# Nanobody edits on a helical face of 5-carboxymethyl-2-hydroxymuconate Delta-isomerase

The binder covers a surface formed mainly by two helices of 5-carboxymethyl-2-hydroxymuconate Delta-isomerase from Hyphomicrobiales. Leucines, alanines and valines lie there among polar and charged side chains. Every structure and binding verdict below comes from computation rather than experiment.

Target sequence: MPHFVIEYSARSETSPAIDFAVLMEQLGQAAADTGVVKLEDIKLRSIPFESFRLNDGSRSFLHLTVSLLAGRTPQQKAALALTCRATLVSLCPDINAVSVDIRDMDSHAYKKRVAKNRSLLT

Starting nanobody sequence: QVQLQESGGGLVQPGGSLRLSCAASGYTGDVLISNWVRQAPGEGREWVSGIYSDDGMTYYADSVKGRFTIARDNVKNTLYLLMDSLKSDDTAVYYCARVDIDRRRRRVTMYWGQGTQVTVSS

A model of the two together, with the target as the first chain:
């Protein structure tokens, strides 16, 4: 149920490509290691931005939004955010601006369904 | 493999002071963030404070701001928590927790210490 959305500046000729397979694997594991979220509940995805402007002169950005059910303490959210930022900076050293935001989802309005794969009996 | 060992806990009167230490042994990659986390009897873990290795910025839970100070000695590979103006509510087992990266493997790992007891008796 936690949703990890990575918004980032699309690769330019001067920026190396981000290895999202490694990044998402390690980000999910680091987040789960905090104990604030369970690894099996984490859903990650990325969104590239071809057009962007950073008024401080930075040439690249990566912004992680983590949406999770309300009920975590400010301390739990701080631990999660600090760990995620550290992981992102370490694995994306060429990104100028890295930020993390933790947001509460309404526990009464958030609904999910995960269908299990069915196997045929042989 | 990194091993973390806390020390400096004990019995103290309300208003007293303690210094906790967390010594690290073993070799891994680079430290990203170091934390103190506490657990009172019958309660969940509560994040207390964190320090980033890259810029040295410190963060504190509201319950300890102005009373506790986190510090790291990179030469000794030791994390500290200086606790002043201790209250009975600070009674807990205190753990250090550290996030490291193995840059060669691009793997992020969280390590936990064994804990040290702090008791603030009235």
């Amino acid at each position: 149920m936690p949703h990890f959305v990575i918004e980032y500046s699309a690769r330019s000729e001067t920026s190396p490509a981000i290895d999202f397979a490694v990044l998402m694997e390690q980000l999910g594991q680091a987040a789960a290691d905090t104990g604030v979220v369970k690894l099996e509940d984490i859903k990650l995805r990325s969104i590239p931005f071809e057009s962007f402007r950073l008024n401080d002169g930075s040439r690249s950005f990566l912004h992680l939004t983590v949406s999770l059910l309300a009920g975590r303490t400010p301390q739990q959210k701080a631990a999660l955010a600090l760990t995620c930022r550290a992981t992102l900076v370490s694995l994306c050293p060429d990104i100028n601006a890295v930020s993390v935001d933790i947001r509460d989802m309404d526990s009464h309005a958030y609904k999910k369904r995960v269908a299990k794969n069915r196997s045929l009996l042989t | 493999q990194v091993q973390l060992q806390e020390s400096g806990g004990g019995l103290v009167q309300p208003g007293g002071s303690l210094r906790l230490s967390c010594a690290a042994s073993g070799y891994t990659g680079d430290v990203l963030i170091s934390n103190w986390v506490r657990q009172a009897p019958g309660e969940g873990r509560e994040w207390v404070s964190g320090i980033y290795s890259d810029d040295g910025m410190t963060y504190y839970a509201d319950s300890v701001k102005g009373r506790f100070t986190i510090a790291r000695d990179n030469v000794k590979n030791t994390l500290y928590l200086l606790m002043d103006s201790l209250k009975s509510d600070d009674t807990a087992v205190y753990y250090c927790a550290r996030v490291d990266i193995d840059r060669r493997r691009r793997r992020v790992t969280m390590y936990w210490g064994q804990g040290t007891q702090v008791t603030v008796s009235s």

Residues are numbered sequentially along each chain, not by an antibody scheme. At the start, the binder's CDR1 and CDR2 loops and nearby framework follow the target helix running from Gln75 to Leu91, while CDR3 also reaches the helix bearing target Val22 and Thr34. Each design is made from the running best, initially the starting nanobody, and compared with it.

## Design 1: p.Asp55Gly/p.Met110Asn

In the presence of p.Asp55Gly/p.Met110Asn, predicted binding appears greatly diminished. In the running best, CDR2 Asp55 forms a salt bridge with target Arg85, and CDR3 Met110 rests against target Asp33 and Thr34. Glycine removes the charge, and asparagine is shorter and more polar than methionine. Either could matter, but the variant has no reliable placement to inspect.

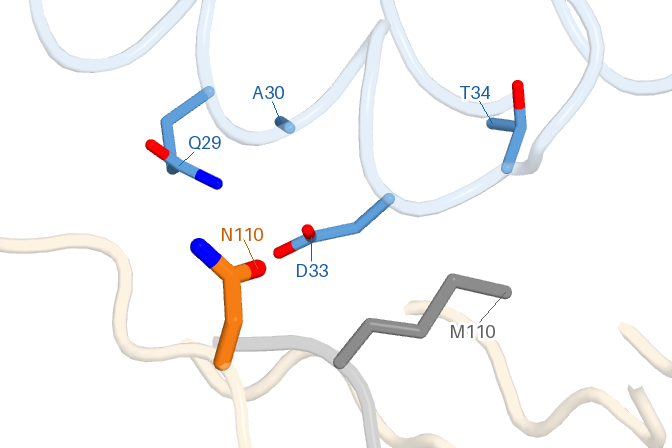
The p.Met110Asn edit beside target Ala30, Asp33 and Thr34, with the old side chain gray, the new one orange and target residues blue. Dashes in these pictures mark polar contacts in a single prediction; the text goes by what most predictions agree on, which may be fewer bonds.

## Design 2: p.Tyr52Ile/p.Val108Leu

The pair p.Tyr52Ile/p.Val108Leu is predicted to impair binding severely. CDR2 Tyr52 covers target Leu82, Arg85 and Ala86 and hydrogen-bonds to the Leu82 backbone, which isoleucine's side chain cannot do. CDR3 Val108 bonds to target Gln26 through its backbone, which leucine could in principle still do. The modelled complex is too uncertain to separate the edits.

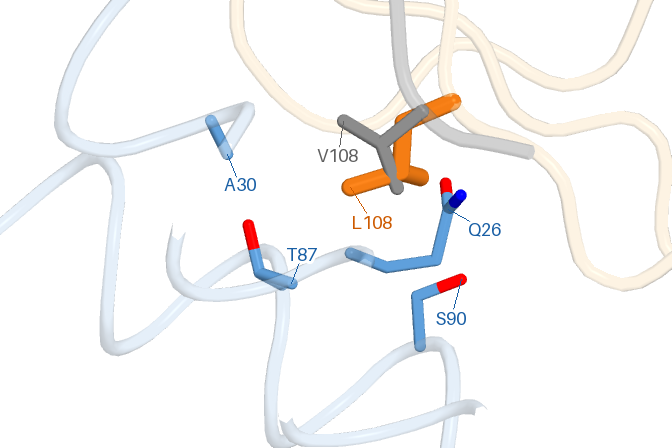
The p.Val108Leu edit near target Gln26, Ala30, Thr87 and Ser90.

## Design 3: p.Leu32Ala/p.Met57Ser

For p.Leu32Ala/p.Met57Ser, the computed binding verdict is favorable. CDR1 Leu32 lies against target Ala86 and Ser90, which alanine only grazes. CDR2 position 57 makes no consistent contact as either methionine or serine. The contacts do not explain the gain. Both edits carry forward.

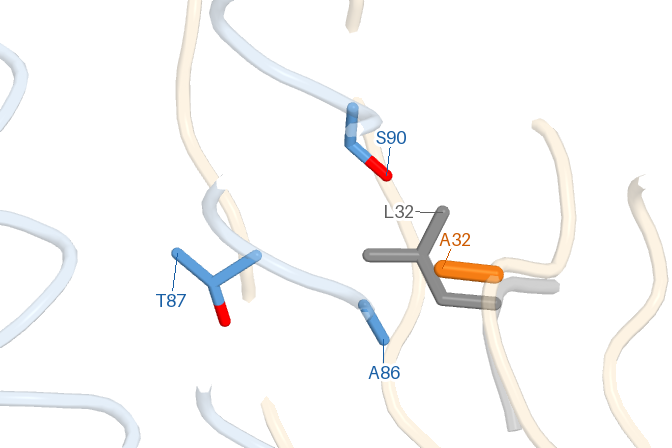
The p.Leu32Ala edit beside target Ala86, Thr87 and Ser90.

## Design 4: p.Ala32Leu/p.Tyr52Leu/p.Arg106Leu

The p.Ala32Leu/p.Tyr52Leu/p.Arg106Leu variant is predicted to bind better. Binder Leu32 regains its contact with target Ala86 and Ser90. Leu52 keeps target Ala86 but gives up tyrosine's other contacts, including the hydrogen bond. In CDR3, position 106 trades a salt bridge with target Asp19 for nonpolar contact with target Leu91 and a backbone hydrogen bond to target Gln26, while staying against target Val22.

Elsewhere, binder Asp54, Arg103 and Val108 pick up target Val89, Ser90 and Ala30, respectively, and several other CDR3 contacts lapse. No single edit can be credited, and all three carry forward.

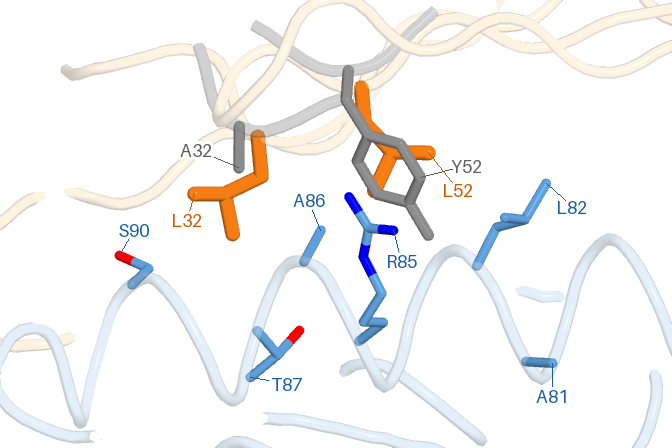
The p.Tyr52Leu/p.Ala32Leu edits along target Leu82, Arg85, Ala86 and Ser90.

## Design 5: p.Leu32Ala/p.Arg107Lys

Calculations indicate that p.Leu32Ala/p.Arg107Lys favors complex formation. Binder Ala32 keeps target Ala86 but leaves Ser90, and CDR3 Lys107 settles against target Gln26, which arginine only brushes. Binder Leu52 gains target Arg85, and at target Ser90, contact from Ile101 replaces the hydrogen bond from Arg103. This rearranged fit may underlie the gain. Both edits join the running best.

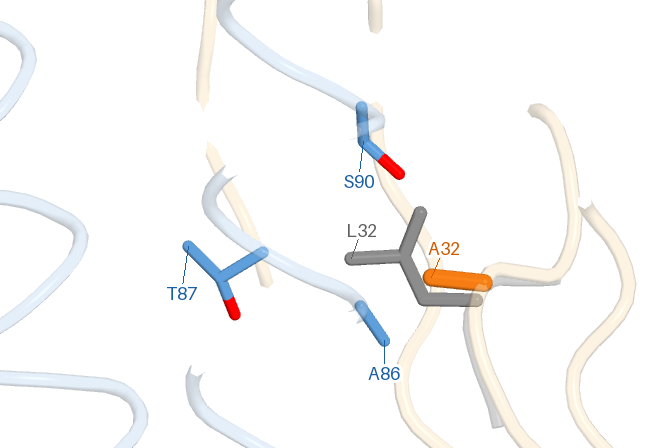
The p.Leu32Ala edit facing target Ala86, Thr87 and Ser90.

## Design 6: p.Ser57Tyr/p.Ile101Asn

If the binder takes on p.Ser57Tyr/p.Ile101Asn, its engagement is expected to be strongly impaired. Binder Ser57 scarcely reaches target Arg85, whereas Ile101 covers target Ser90 and Leu91. Polar asparagine may suit that leucine poorly, or tyrosine may crowd CDR2. No dependable pose emerges to test either idea.

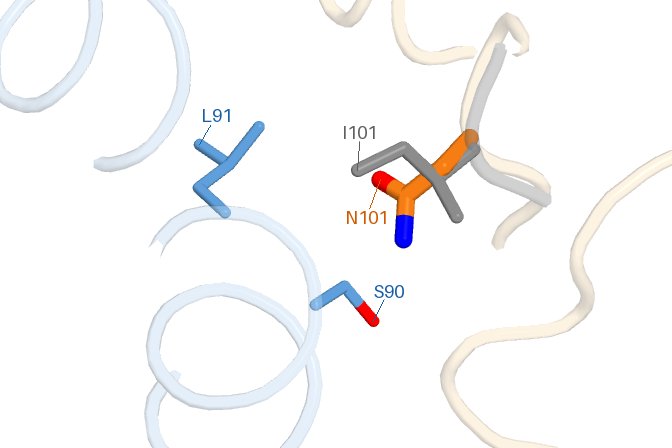
The p.Ile101Asn edit, overlaid on the earlier pose, near target Ser90 and Leu91.

## Design 7: p.Leu52Phe/p.Asp55Asn/p.Leu106Arg

With p.Leu52Phe/p.Asp55Asn/p.Leu106Arg, modelled binding appears sharply diminished. Binder Phe52 adds contact with target Leu82, and Arg106 pairs with target Asp19 while retaining Val22 and Leu91. Neutral Asn55, however, loses the salt bridge to target Arg85 and hardly meets it. That loss plausibly outweighs the additions, although it is not tested alone.

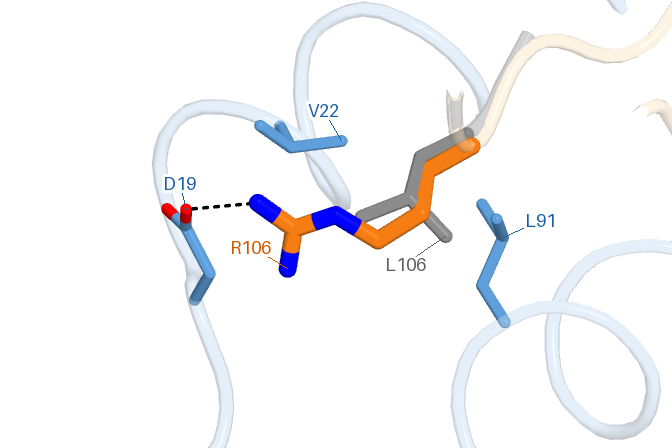
The p.Leu106Arg edit among target Asp19, Val22 and Leu91.

## Design 8: p.Lys107Asn

The p.Lys107Asn edit is predicted to impair binding. Binder Lys107 lies along target Gln26, while the shorter asparagine makes only glancing contact. This isolated edit suggests that reach helps here, although length cannot be everything, since the earlier arginine also ends up only brushing that glutamine. Lysine stays.

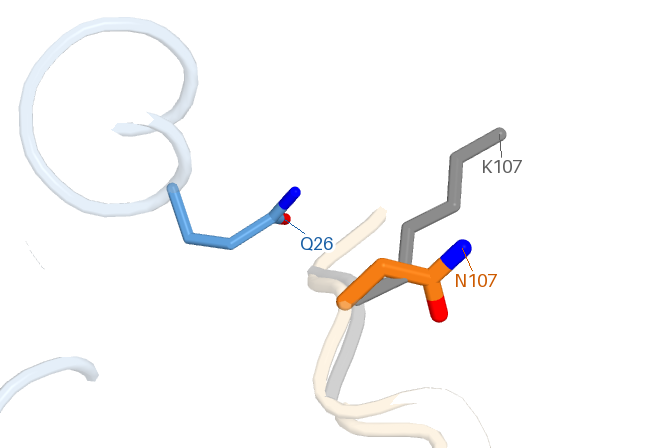
The p.Lys107Asn edit next to target Gln26.

## Design 9: p.Asp54Trp/p.Leu106Phe

For p.Asp54Trp/p.Leu106Phe, the computed verdict is strongly unfavorable. CDR2 Asp54 forms a salt bridge with target Arg85 and touches Val89, while binder Leu106 sits against target Val22 and Leu91. Tryptophan removes the charge and both edits add bulky rings, possibly explaining why the variant cannot be placed reliably.

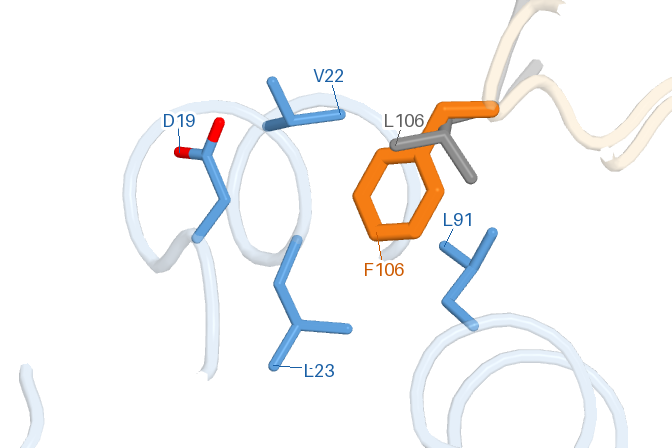
The p.Leu106Phe edit near target Asp19, Val22, Leu23 and Leu91.

## Design 10: p.Ile33Tyr/p.Val108Glu

The p.Ile33Tyr/p.Val108Glu variant is predicted to bind far worse, and in a different pose. CDR1 position 33 moves from target Leu82 and Ala86 to Ala79 and Thr34, hydrogen-bonding to the latter's backbone. Binder position 108 leaves target Gln26 for Leu82 and Ala86, and its new charge pairs with target Arg85. These polar bonds belong to a rearranged interface, so they are not additions to the old one.

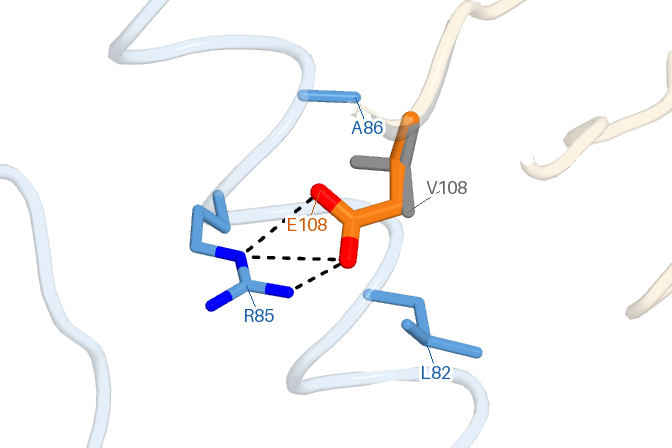
The p.Val108Glu edit by target Leu82, Arg85 and Ala86, with the old binder overlaid on the new pose.

## Design 11: p.Leu106Arg

Calculations indicate that p.Leu106Arg is roughly neutral toward complex formation. Arginine keeps target Val22, loses Leu91 and forms no salt bridge this time. Its long hydrocarbon stem may partly stand in for leucine. This tolerance suggests that the drop in design 7 involves the CDR2 edits. The running best keeps Leu106.

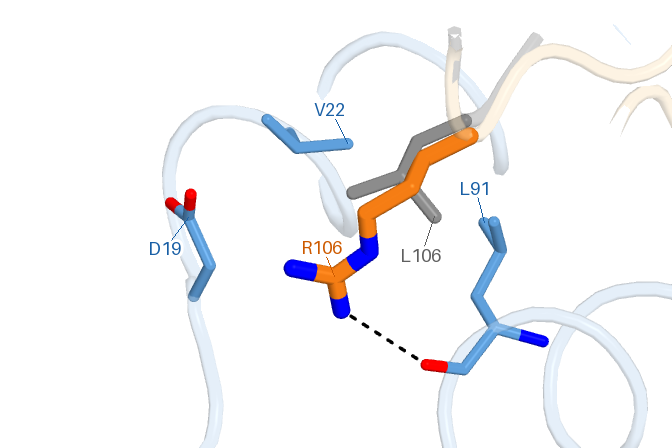
The p.Leu106Arg edit beside target Asp19, Val22 and Leu91.

## Design 12: p.Ile33Thr/p.Tyr59Asn

If the binder takes on p.Ile33Thr/p.Tyr59Asn, its engagement is expected to fall steeply. Binder Ile33 and CDR2 Tyr59 both cover target Leu82, and Ile33 also meets target Ala86. Smaller, polar replacements probably leave this hydrophobic patch poorly covered, though the variant's pose is unresolved.

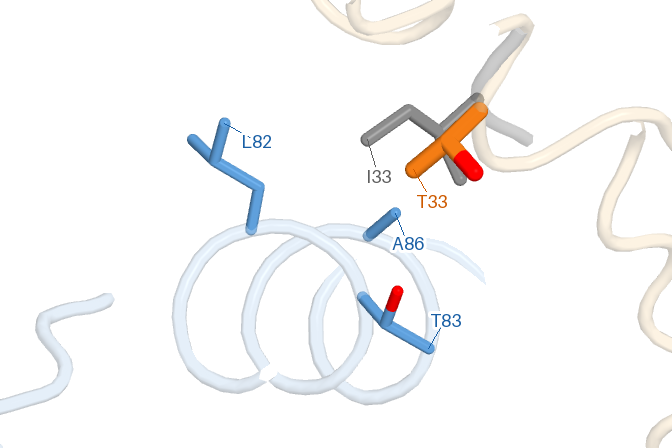
The p.Ile33Thr edit, overlaid on the earlier pose, near target Leu82, Thr83 and Ala86.

## Design 13: p.Ile33Thr/p.Ile101Leu/p.Lys107Tyr

In the presence of p.Ile33Thr/p.Ile101Leu/p.Lys107Tyr, predicted binding appears much weaker. The edits alter the side chains facing target Leu82 and Ala86, Ser90 and Leu91, and Gln26, respectively, and no trustworthy complex results. Binder Thr33 again accompanies a large loss, which makes it a suspect without isolating it.

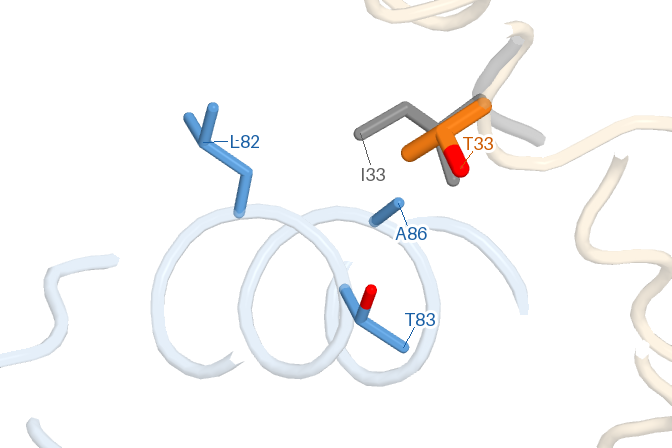
The p.Ile33Thr edit, placed in the earlier pose, facing target Leu82, Thr83 and Ala86.

## Design 14: p.Leu106Arg/p.Met110Val

The pair p.Leu106Arg/p.Met110Val is predicted to impair binding greatly, leaving the pose uncertain. Because Arg106 alone is about neutral, the likely cause is Val110 or the combination. Short, branched valine may not span the distance to target Asp33 and Thr34 as flexible methionine does.

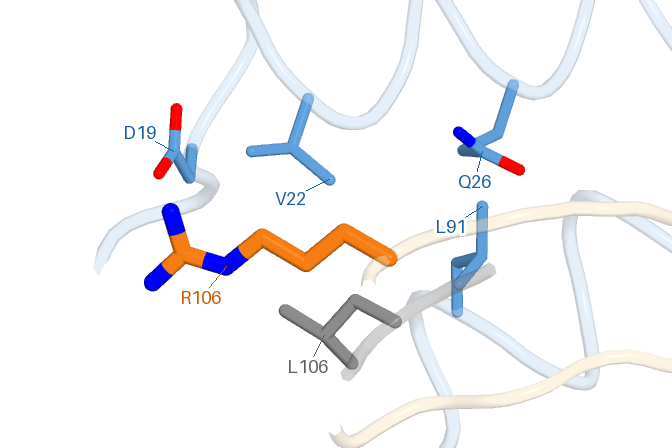
The p.Leu106Arg edit, overlaid on the earlier pose, near target Asp19, Val22, Gln26 and Leu91.

## Design 15: p.Asp54Phe/p.Val99Thr/p.Met110Tyr

For p.Asp54Phe/p.Val99Thr/p.Met110Tyr, the computed verdict is very unfavorable. Binder Phe54 cannot form a salt bridge with target Arg85, and Tyr110 puts a rigid ring where methionine meets target Asp33 and Thr34. CDR3 Val99 only skims target Thr83 beforehand. Without a credible pose or single edits, the cause remains open.

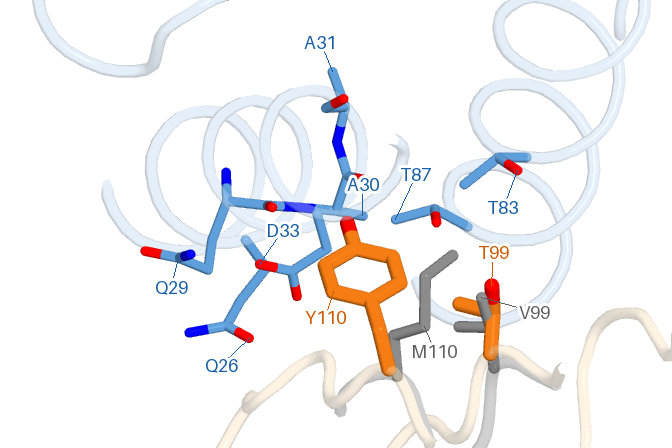
The p.Met110Tyr/p.Val99Thr edits, overlaid on the earlier pose, near target Ala30, Asp33, Thr83 and Thr87.

## Design 16: p.Ile33Leu

The p.Ile33Leu variant is predicted to bind better. Leucine retains target Leu82 and Ala86 and adds Thr83. Binder Leu52 now also reaches target Leu82, while Ala32 and Lys107 lose their close contacts with target Ala86 and Gln26. Moving the side-chain branch outward while staying nonpolar seems to improve the fit against the helix. The edit is kept.

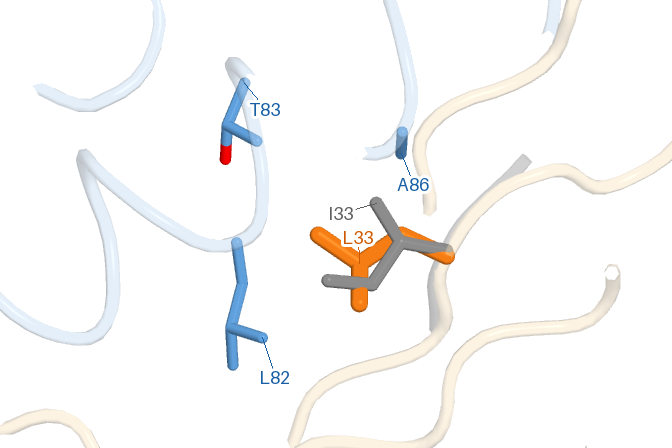
The p.Ile33Leu edit against target Leu82, Thr83 and Ala86.

## What this target wants from a binder

The overall best is design 16, which carries p.Leu32Ala/p.Ile33Leu/p.Tyr52Leu/p.Met57Ser/p.Arg106Leu/p.Arg107Lys. Its predicted binding is far better than the starting nanobody's, and its interface is modelled with confidence.

Final sequence: QVQLQESGGGLVQPGGSLRLSCAASGYTGDVALSNWVRQAPGEGREWVSGILSDDGSTYYADSVKGRFTIARDNVKNTLYLLMDSLKSDDTAVYYCARVDIDRRRLKVTMYWGQGTQVTVSS

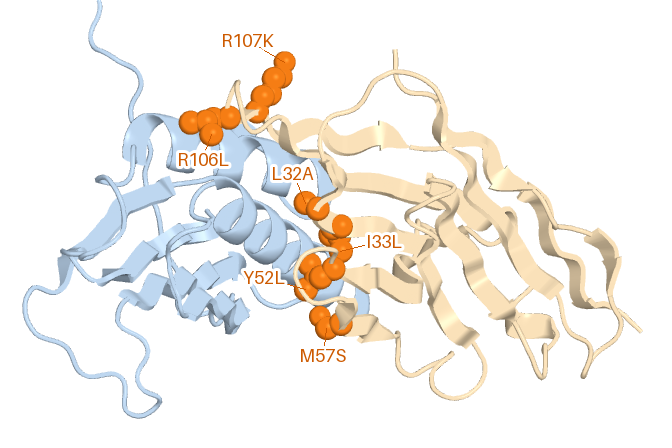
The final complex, with the target pale blue, the binder pale orange and side chains that differ from the start as orange spheres.

The predictions favor hydrophobic cover around target Leu82 and Ala86, supplied by binder Leu33, Leu52, Tyr59 and the unedited framework Trp47. Leucine at 33 has the most direct support. They also favor keeping both binder Asp54 and Asp55 beside target Arg85.

In CDR3, the favored arrangement has nonpolar Ile101 and Val108 at target Leu91, the Val108 backbone bonded to target Gln26, and flexible Met110 at target Asp33 and Thr34. Binder position 106 accepts leucine or arginine, and lysine outranks asparagine at 107. Position 32 shows no clear preference between alanine and leucine.

The predictions disfavor designs that remove either CDR2 aspartate, put polar side chains at binder positions 33 or 101, or replace Val108 or Met110, although each of these cautions rests on combined edits.